# Substitutions in a minibinder against a winged helix DNA-binding domain protein

A lone tyrosine stands out at this largely helical site, among small aliphatic side chains and several arginines. The target is a winged helix DNA-binding domain protein from unclassified Hydrogenophaga, and the binder is a 73-residue minibinder. All structures here, and every gain, loss or tie, are computed rather than measured.

Target sequence: MSESRPGQSDEASELFLYRLARLQAVAVAPVGRLCHARYGVSRREWRLIVVLARHGPVLSSELADLAQLDRARTSRFVSALVDKKLISREVIPSDRRQARVSLTEAGRTLYGEFLPVVIELNRQLLLVLEPGEIAQLDGLVQRLAERAKANLEALDLPKKATSQKASRR

Starting binder: SDDELFLRFTLAVFDEVFRRALRGPDGPHGFARFQQDLDDALDAFYPAFADALNNGQDLEDAFQQFRDDYFGQ

Here is the predicted structure of the unmutated complex.
């Protein structure tokens, strides 16, 4: 099953961002497998647990932003984690459209147990690099992140496509 | 080994989502939702793999069934 043959997919598969996405998929696969096997928790549910462990109680809308997930998916993961008793959700009495979410004791225990496993998996991944190479890679990643931010700020993007398009030739 | 199959199947899921992003009605613009589609597929795959392993199923057959169920008609 060689995937190197399609024309346009060959050009897209050469993109730096595609190669990074592929590396990430392979690198995080053990986390996804272990998180499910040990706790019945998905990788994205684990991401929400991490965010809550770091930020404490937050509004549901804030959680979606911090986790870099859309609100519909975040709402489903929050409901799943509440059902698992790993987080709690409290409706705000003065505005019932809002809810505060926080880790339960079970959620904090899961975080404390699994985080060292994730850290060790990350360490094992990096063993193929010399310490100097790791430092260089950190610097390169930081430079790319700064450039990506600058590129985004330079884009002329429409804020919202709510009006009908003007006629075009 | 089971770990080697797990990794190979993870990459097969990645490749299928990528291929569908390229062929979708949005063409190159389909990449805007690629990461979400990949995460959705992997979140479905991990439990399916765990179930197959725990039930002693042939992992190749189980993965083909997952592909048919998730990506098929």
């Amino acid at each position: 099953m060689s995937e190197s043959r399609p024309g346009q997919s060959d050009e897209a598969s050469e993109l730096f961002l595609y190669r990074l996405a592929r590396l990430q998929a392979v690198a995080v696969a053990p986390v996804g497998r272990l998180c499910h096997a040990r706790y019945g928790v998905s990788r994205r549910e684990w991401r929400l647990i991490v965010v809550l462990a770091r930020h404490g109680p937050v509004l549901s809308s804030e959680l979606a932003d911090l986790a870099q997930l859309d609100r519909a998916r975040t709402s489903r993961f929050v409901s799943a984690l509440v059902d698992k008793k790993l987080i709690s959700r409290e409706v705000i009495p003065s505005d019932r459209r809002q809810a505060r979410v926080s880790l339960t004791e079970a959620g904090r225990t899961l975080y404390g147990e699994f985080l060292p496993v994730v850290i060790e998996l990350n360490r094992q991944l990096l063993l193929v690099l010399e310490p100097g190479e790791i430092a260089q890679l950190d610097g390169l990643v930081q430079r790319l992140a700064e450039r990506a931010k600058a590129n985004l700020e330079a884009l002329d993007l429409p804020k919202k496509a709510t009006s009908q398009k003007a006629s075009r030739r | 080994s089971d770990d080697e199959l797990f990794l190979r199947f993870t990459l097969a899921v990645f490749d299928e989502v990528f291929r569908r992003a390229l062929r979708g009605p949005d063409g190159p613009h389909g990449f805007a939702r690629f990461q979400q589609d990949l995460d959705d597929a992997l979140d479905a795959f991990y439990p399916a793999f765990a179930d197959a392993l725990n039930n002693g199923q042939d992992l190749e057959d189980a993965f083909q069934q997952f592909r048919d169920d998730y990506f098929g008609q």

At the start, binder helix 1 lays hydrophobic side chains along the target helix that carries Tyr18, while aspartates on helix 2 pair with the target's Arg43, Arg44 and Arg73. Each variant is made from, and compared with, the best design so far, called the reference.

Variant 1. Threonine goes in place of Tyr46, a helix 2 residue resting on target Gly32. Against the target, this variant is predicted to perform better than the starting design, and it becomes the reference. Thr46 meets target His36, and hydrogen bonds appear from the binder's Asp2 backbone to target Arg33 and from binder Asp15 to target Tyr18. Removing the large ring may let the binder settle differently.

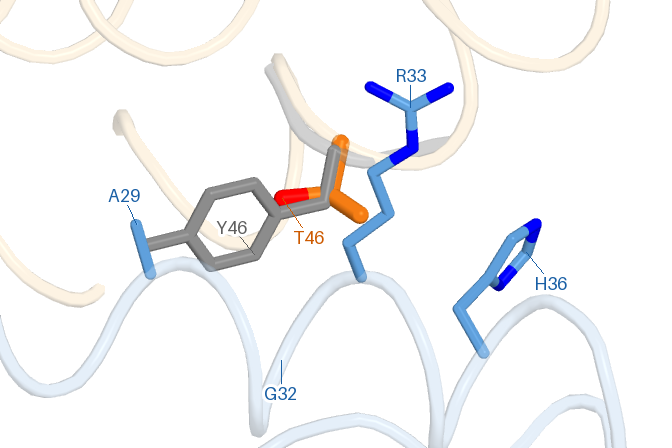
Threonine (orange) in place of Tyr46 (gray), with target Ala29, Gly32, Arg33 and His36 in blue. In every panel, a dashed line is a polar contact in that particular model; some don't hold up in repeat predictions, and the text doesn't count them.

Variant 2. The substitutions are tyrosine in place of Phe14, which lies against target Tyr18, Ala21, Arg22 and Ala25 from helix 1, and valine in place of Ala50, which grazes target His36 from helix 2. Following these changes, the target is expected to be bound better, and both carry forward. Tyr14 hydrogen-bonds to the backbone of target Tyr18, and Val50 covers target His36 and Ala37. Binder Pro28 and Phe31 also engage target Tyr18, while the hydrogen bonds gained in variant 1 disappear. The added hydroxyl, the fuller packing or both could be responsible.

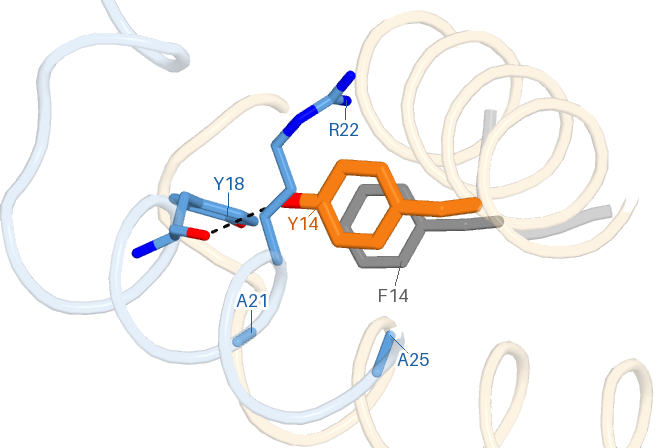
Tyrosine in place of Phe14, beside target Tyr18, Ala21, Arg22 and Ala25.

Variant 3. Phenylalanine stands in place of Asp2, which only brushes target Arg33 from the start of helix 1. With it in place, the modelled target is engaged less well than by the reference. Phe2 does lie against that arginine, but the contact may not repay the loss of a negative charge near it.

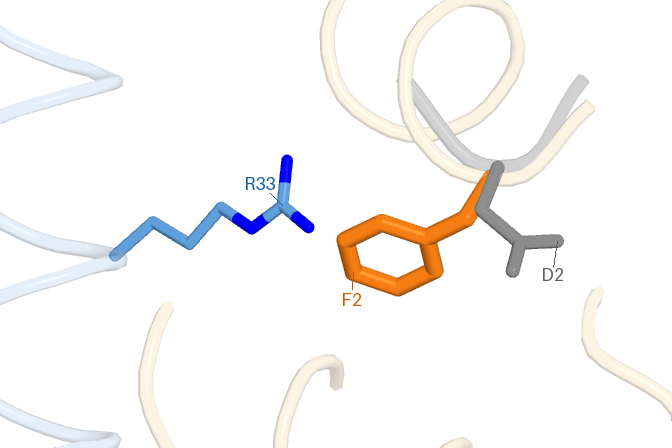
Phenylalanine in place of Asp2, near target Arg33.

Variant 4. Helix 1 takes glutamine in place of Leu11, which contacts target Arg22 and Val26, and helix 2 takes valine in place of Gln36, which hydrogen-bonds to target Arg73. Predicted binding is about the same, so the reference stays. Gln11 keeps only the Val26 contact, and Val36 hardly reaches the arginine. Neither lost interaction seems essential, although the substitutions could offset each other.

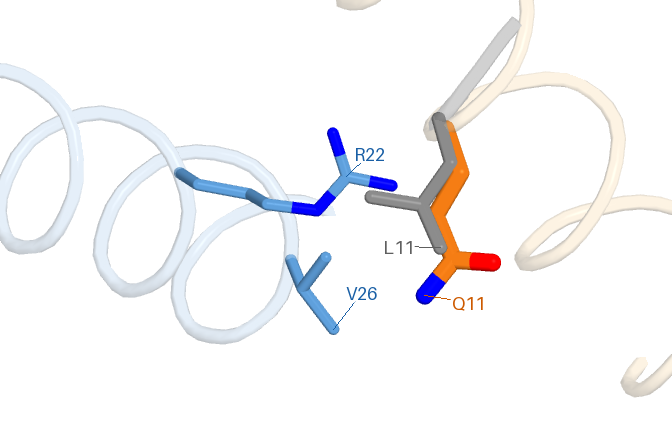
Glutamine in place of Leu11, with target Arg22 and Val26.

Variant 5. Leucine goes in place of Tyr14, the hydrogen-bond partner of the target Tyr18 backbone, and tyrosine in place of Thr46, which now leans on target Arg33. The computed affinity declines. Leu14 keeps nonpolar contacts but loses the hydrogen bond, Tyr46 sits on target Ala29 and Gly32, and binder Pro28 and Phe31 let go of target Tyr18. Variant 1 suggests that Tyr46 bears some of the cost, but the shares are unresolved.

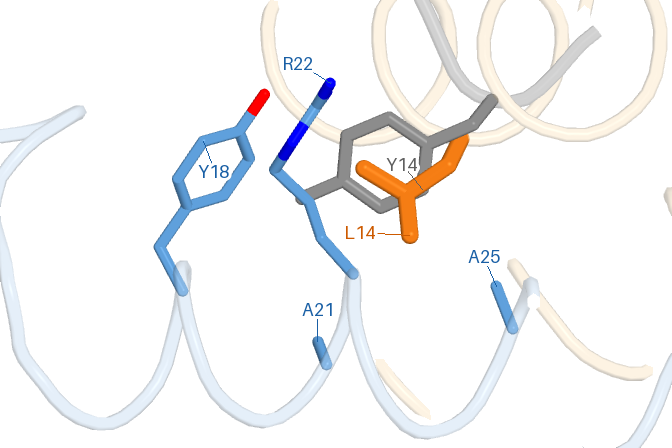
Leucine in place of Tyr14, facing target Tyr18, Ala21, Arg22 and Ala25.

Variant 6. Helix 2 carries tryptophan in place of Gln36, which hydrogen-bonds to target Arg73, and serine in place of Thr46, which touches target Arg33. Should the binder carry both, its affinity is predicted to fall. Both new side chains make only marginal contact. Since variant 4 tolerates losing the same hydrogen bond, tryptophan's bulk or the missing threonine methyl is a likelier cause.

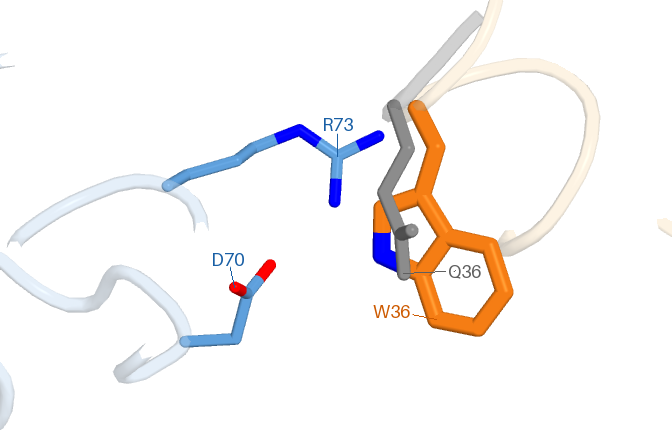
Tryptophan in place of Gln36, near target Asp70 and Arg73.

Variant 7. Leucine stands in place of Phe31, whose ring reaches from helix 2 across target Leu17, Tyr18 and Ala21. Against the target, this variant performs worse than the reference in the prediction. Leu31 touches only target Tyr18, which also loses its hydrogen bond to the binder's Pro28 backbone. The broad ring probably fills this patch and steadies the adjoining loop.

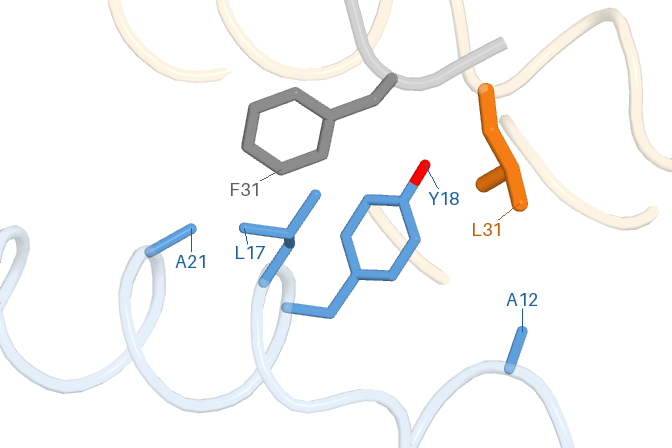
Leucine in place of Phe31, with target Ala12, Leu17, Tyr18 and Ala21.

Variant 8. Tyrosine goes in place of binder Phe18, which meets target Ala12, Ser13 and Tyr18 from helix 1, and leucine in place of Asp51, which skims target His36 from helix 2. Following these substitutions, the target is expected to be bound about as well as by the reference, and neither is kept. The new tyrosine retains contact with target Tyr18, while Leu51 finds no lasting partner. The contacts given up appear peripheral.

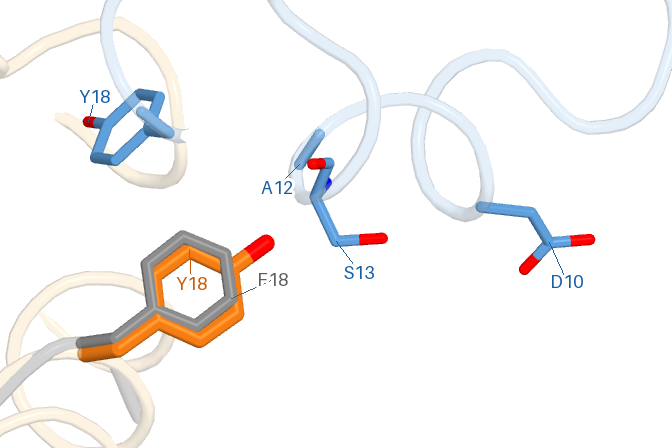
Tyrosine in place of binder Phe18, beside target Asp10, Ala12, Ser13 and Tyr18.

Variant 9. Leucine appears in place of both Phe6 and Pro28. The helix 1 phenylalanine rests on target Ala29 and Arg33; the loop proline touches target Ala12 and hydrogen-bonds through its backbone to target Tyr18. With the leucines in place, the target is predicted to be engaged better, and this becomes the reference. Leu6 keeps the same partners, and Leu28 reaches target Leu15 while preserving the hydrogen bond. Binder Leu7 and Thr10 now meet target Val26, with Thr10 also on Ala25. Closer seating of helix 1 or the new loop contact could explain the gain.

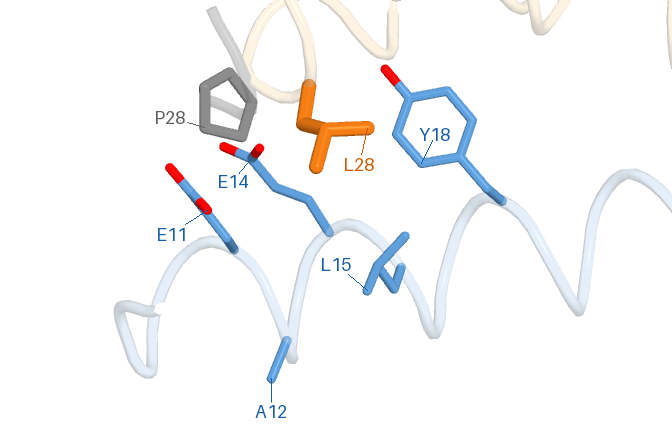
Leucine in place of Pro28, with target Ala12, Glu14, Leu15 and Tyr18.

Variant 10. Serine goes in place of Gly24, a loop residue without persistent target contact. Computed binding is essentially unchanged, and the glycine stays. Ser24 finds no steady partner either, which probably explains the tie.

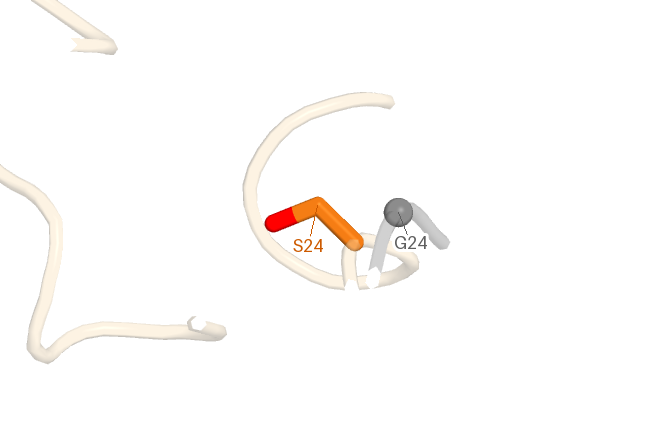
Serine in place of Gly24, with no target residue near enough to draw.

Variant 11. Tyrosine stands in place of Leu42, which sits against target Ala25 from helix 2. For this variant, the predicted affinity declines. Tyr42 still meets that alanine, but binder Thr10 loses target Val26. The larger ring may prop helix 1 away from the target.

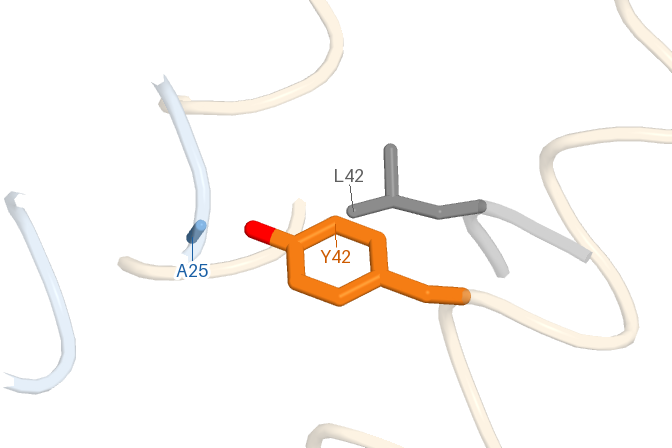
Tyrosine in place of Leu42, opposite target Ala25.

Variant 12. Helix 2 takes leucine in place of Phe34, which contacts target Tyr18, and tyrosine in place of Asp43, which forms a salt bridge with target Arg44. Should the binder carry both, its affinity is expected to fall sharply. No reliable bound arrangement emerges, so new contacts cannot be read. Losing the charge pair, the aromatic packing or both is a plausible cause.

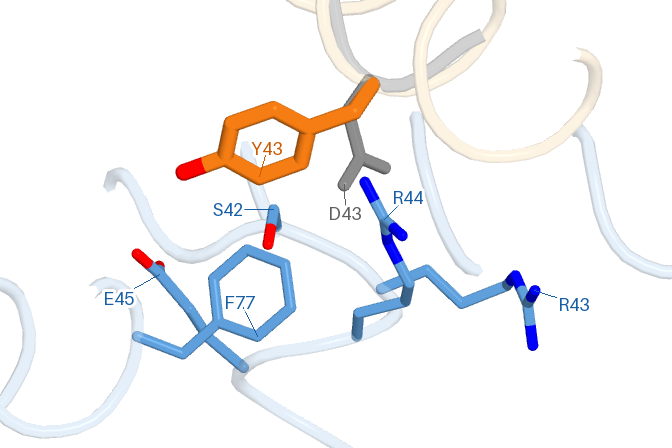
Tyrosine in place of Asp43, laid onto the reference pose near target Ser42, Arg43, Arg44 and Phe77.

Variant 13. Valine goes in place of Thr10, on helix 1 against target Ala25 and Val26, and alanine in place of Pro47, on helix 2 against target His36. The modelled variant performs on par with the reference and is not carried forward. Val10 keeps only target Ala25, and Ala47 scarcely reaches the histidine. These small contacts appear to tolerate some loosening.

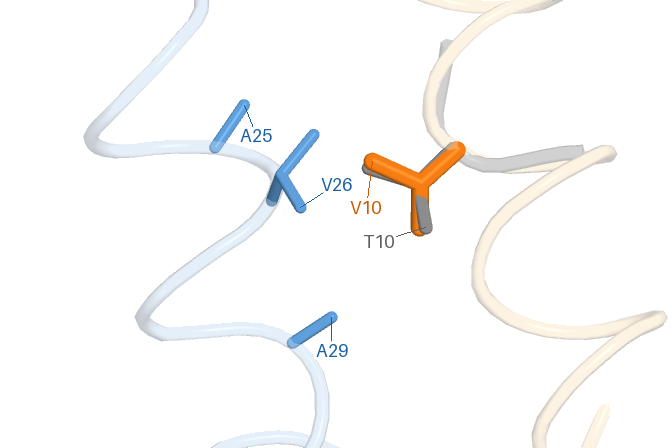
Valine in place of Thr10, with target Ala25, Val26 and Ala29.

Variant 14. The substitutions are arginine in place of Asp3 on helix 1 and glutamate in place of Asp43; the aspartates form salt bridges with target Arg33 and Arg44, respectively. Following these changes, the target is predicted to be bound far worse than by the reference. Arg3 loses its salt bridge, whereas Glu43 keeps its own and adds hydrogen bonds to target Ser42 and the Arg44 backbone. Binder Asp39 loses its backbone hydrogen bond to target Arg44, and binder Thr10 leaves target Val26. Charge repulsion at position 3 and displacement by the longer glutamate may both contribute.

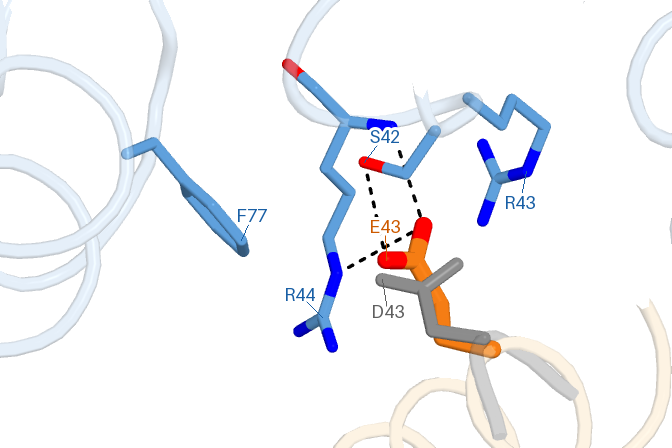
Glutamate in place of Asp43, beside target Ser42, Arg43, Arg44 and Phe77.

Variant 15. Leucine in place of Asp15, which brushes target Arg22 from helix 1, accompanies glutamate in place of Asp43, the partner of target Arg44. Predicted binding is far weaker, and the complex is too uncertain to show why. Glu43 is shared with variant 14 and so is suspect, but each variant also removes an aspartate near a target arginine.

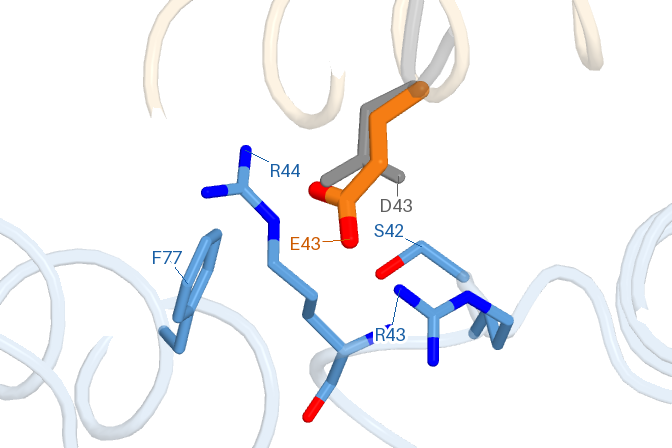
Glutamate in place of Asp43, overlaid on the reference pose with target Ser42, Arg43, Arg44 and Phe77.

Variant 16. Isoleucine goes in place of Tyr14, which bonds to the target Tyr18 backbone and covers Ala21 and Arg22, and lysine in place of His29, a loop residue hydrogen-bonded to target Glu14. The computed affinity declines steeply, with no dependable placement of the binder. Isoleucine lacks the ring and hydroxyl, and lysine may not reproduce histidine's geometry despite its suitable charge. Their separate effects are unknown.

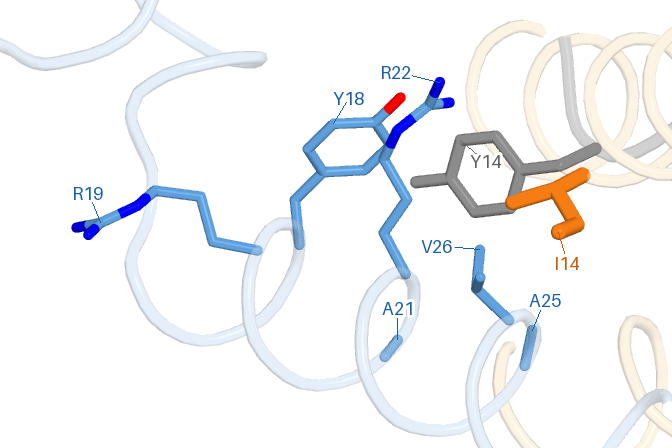
Isoleucine in place of Tyr14, laid onto the reference pose by target Tyr18, Ala21, Arg22 and Ala25.

The best design overall is variant 9, which differs from the start by Leu6, Tyr14, Leu28, Thr46 and Val50. It is predicted to bind far better than the starting design, with a confidently modelled interface.

Final binder: SDDELLLRFTLAVYDEVFRRALRGPDGLHGFARFQQDLDDALDAFTPAFVDALNNGQDLEDAFQQFRDDYFGQ

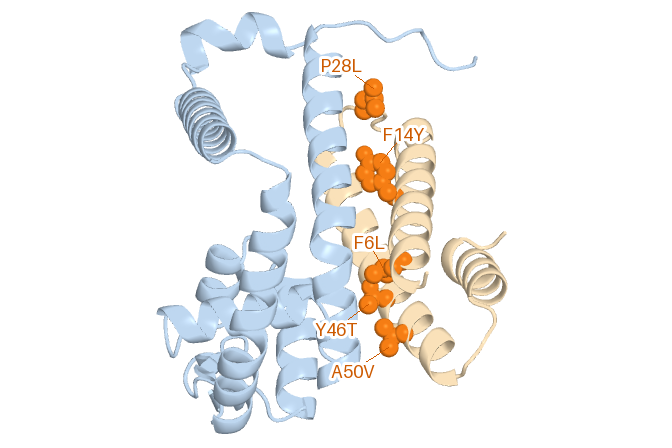
The final complex, with the target pale blue, the binder pale orange and side chains that differ from the start as orange spheres.

The predictions favor a binder that surrounds target Tyr18 with aromatic side chains at positions 14, 18, 31 and 34, supported by hydrogen bonds from binder Tyr14 and the loop backbone. Of these, only Phe31 is tested alone. Along the target surface from Ala25 to Ala37, they favor modest side chains such as binder Leu6, Leu42, Thr46 and Val50, and disfavor tyrosine at 42 or 46. Binder Leu28 and His29 suit target Leu15 and Glu14, although both are varied only in pairs.

Facing the target's arginines, the favored design keeps aspartates at 2, 3, 39, 40 and 43. The predictions argue against removing or reversing the charge near target Arg33 and, on paired evidence only, against replacing binder Asp43 or making position 14 aliphatic.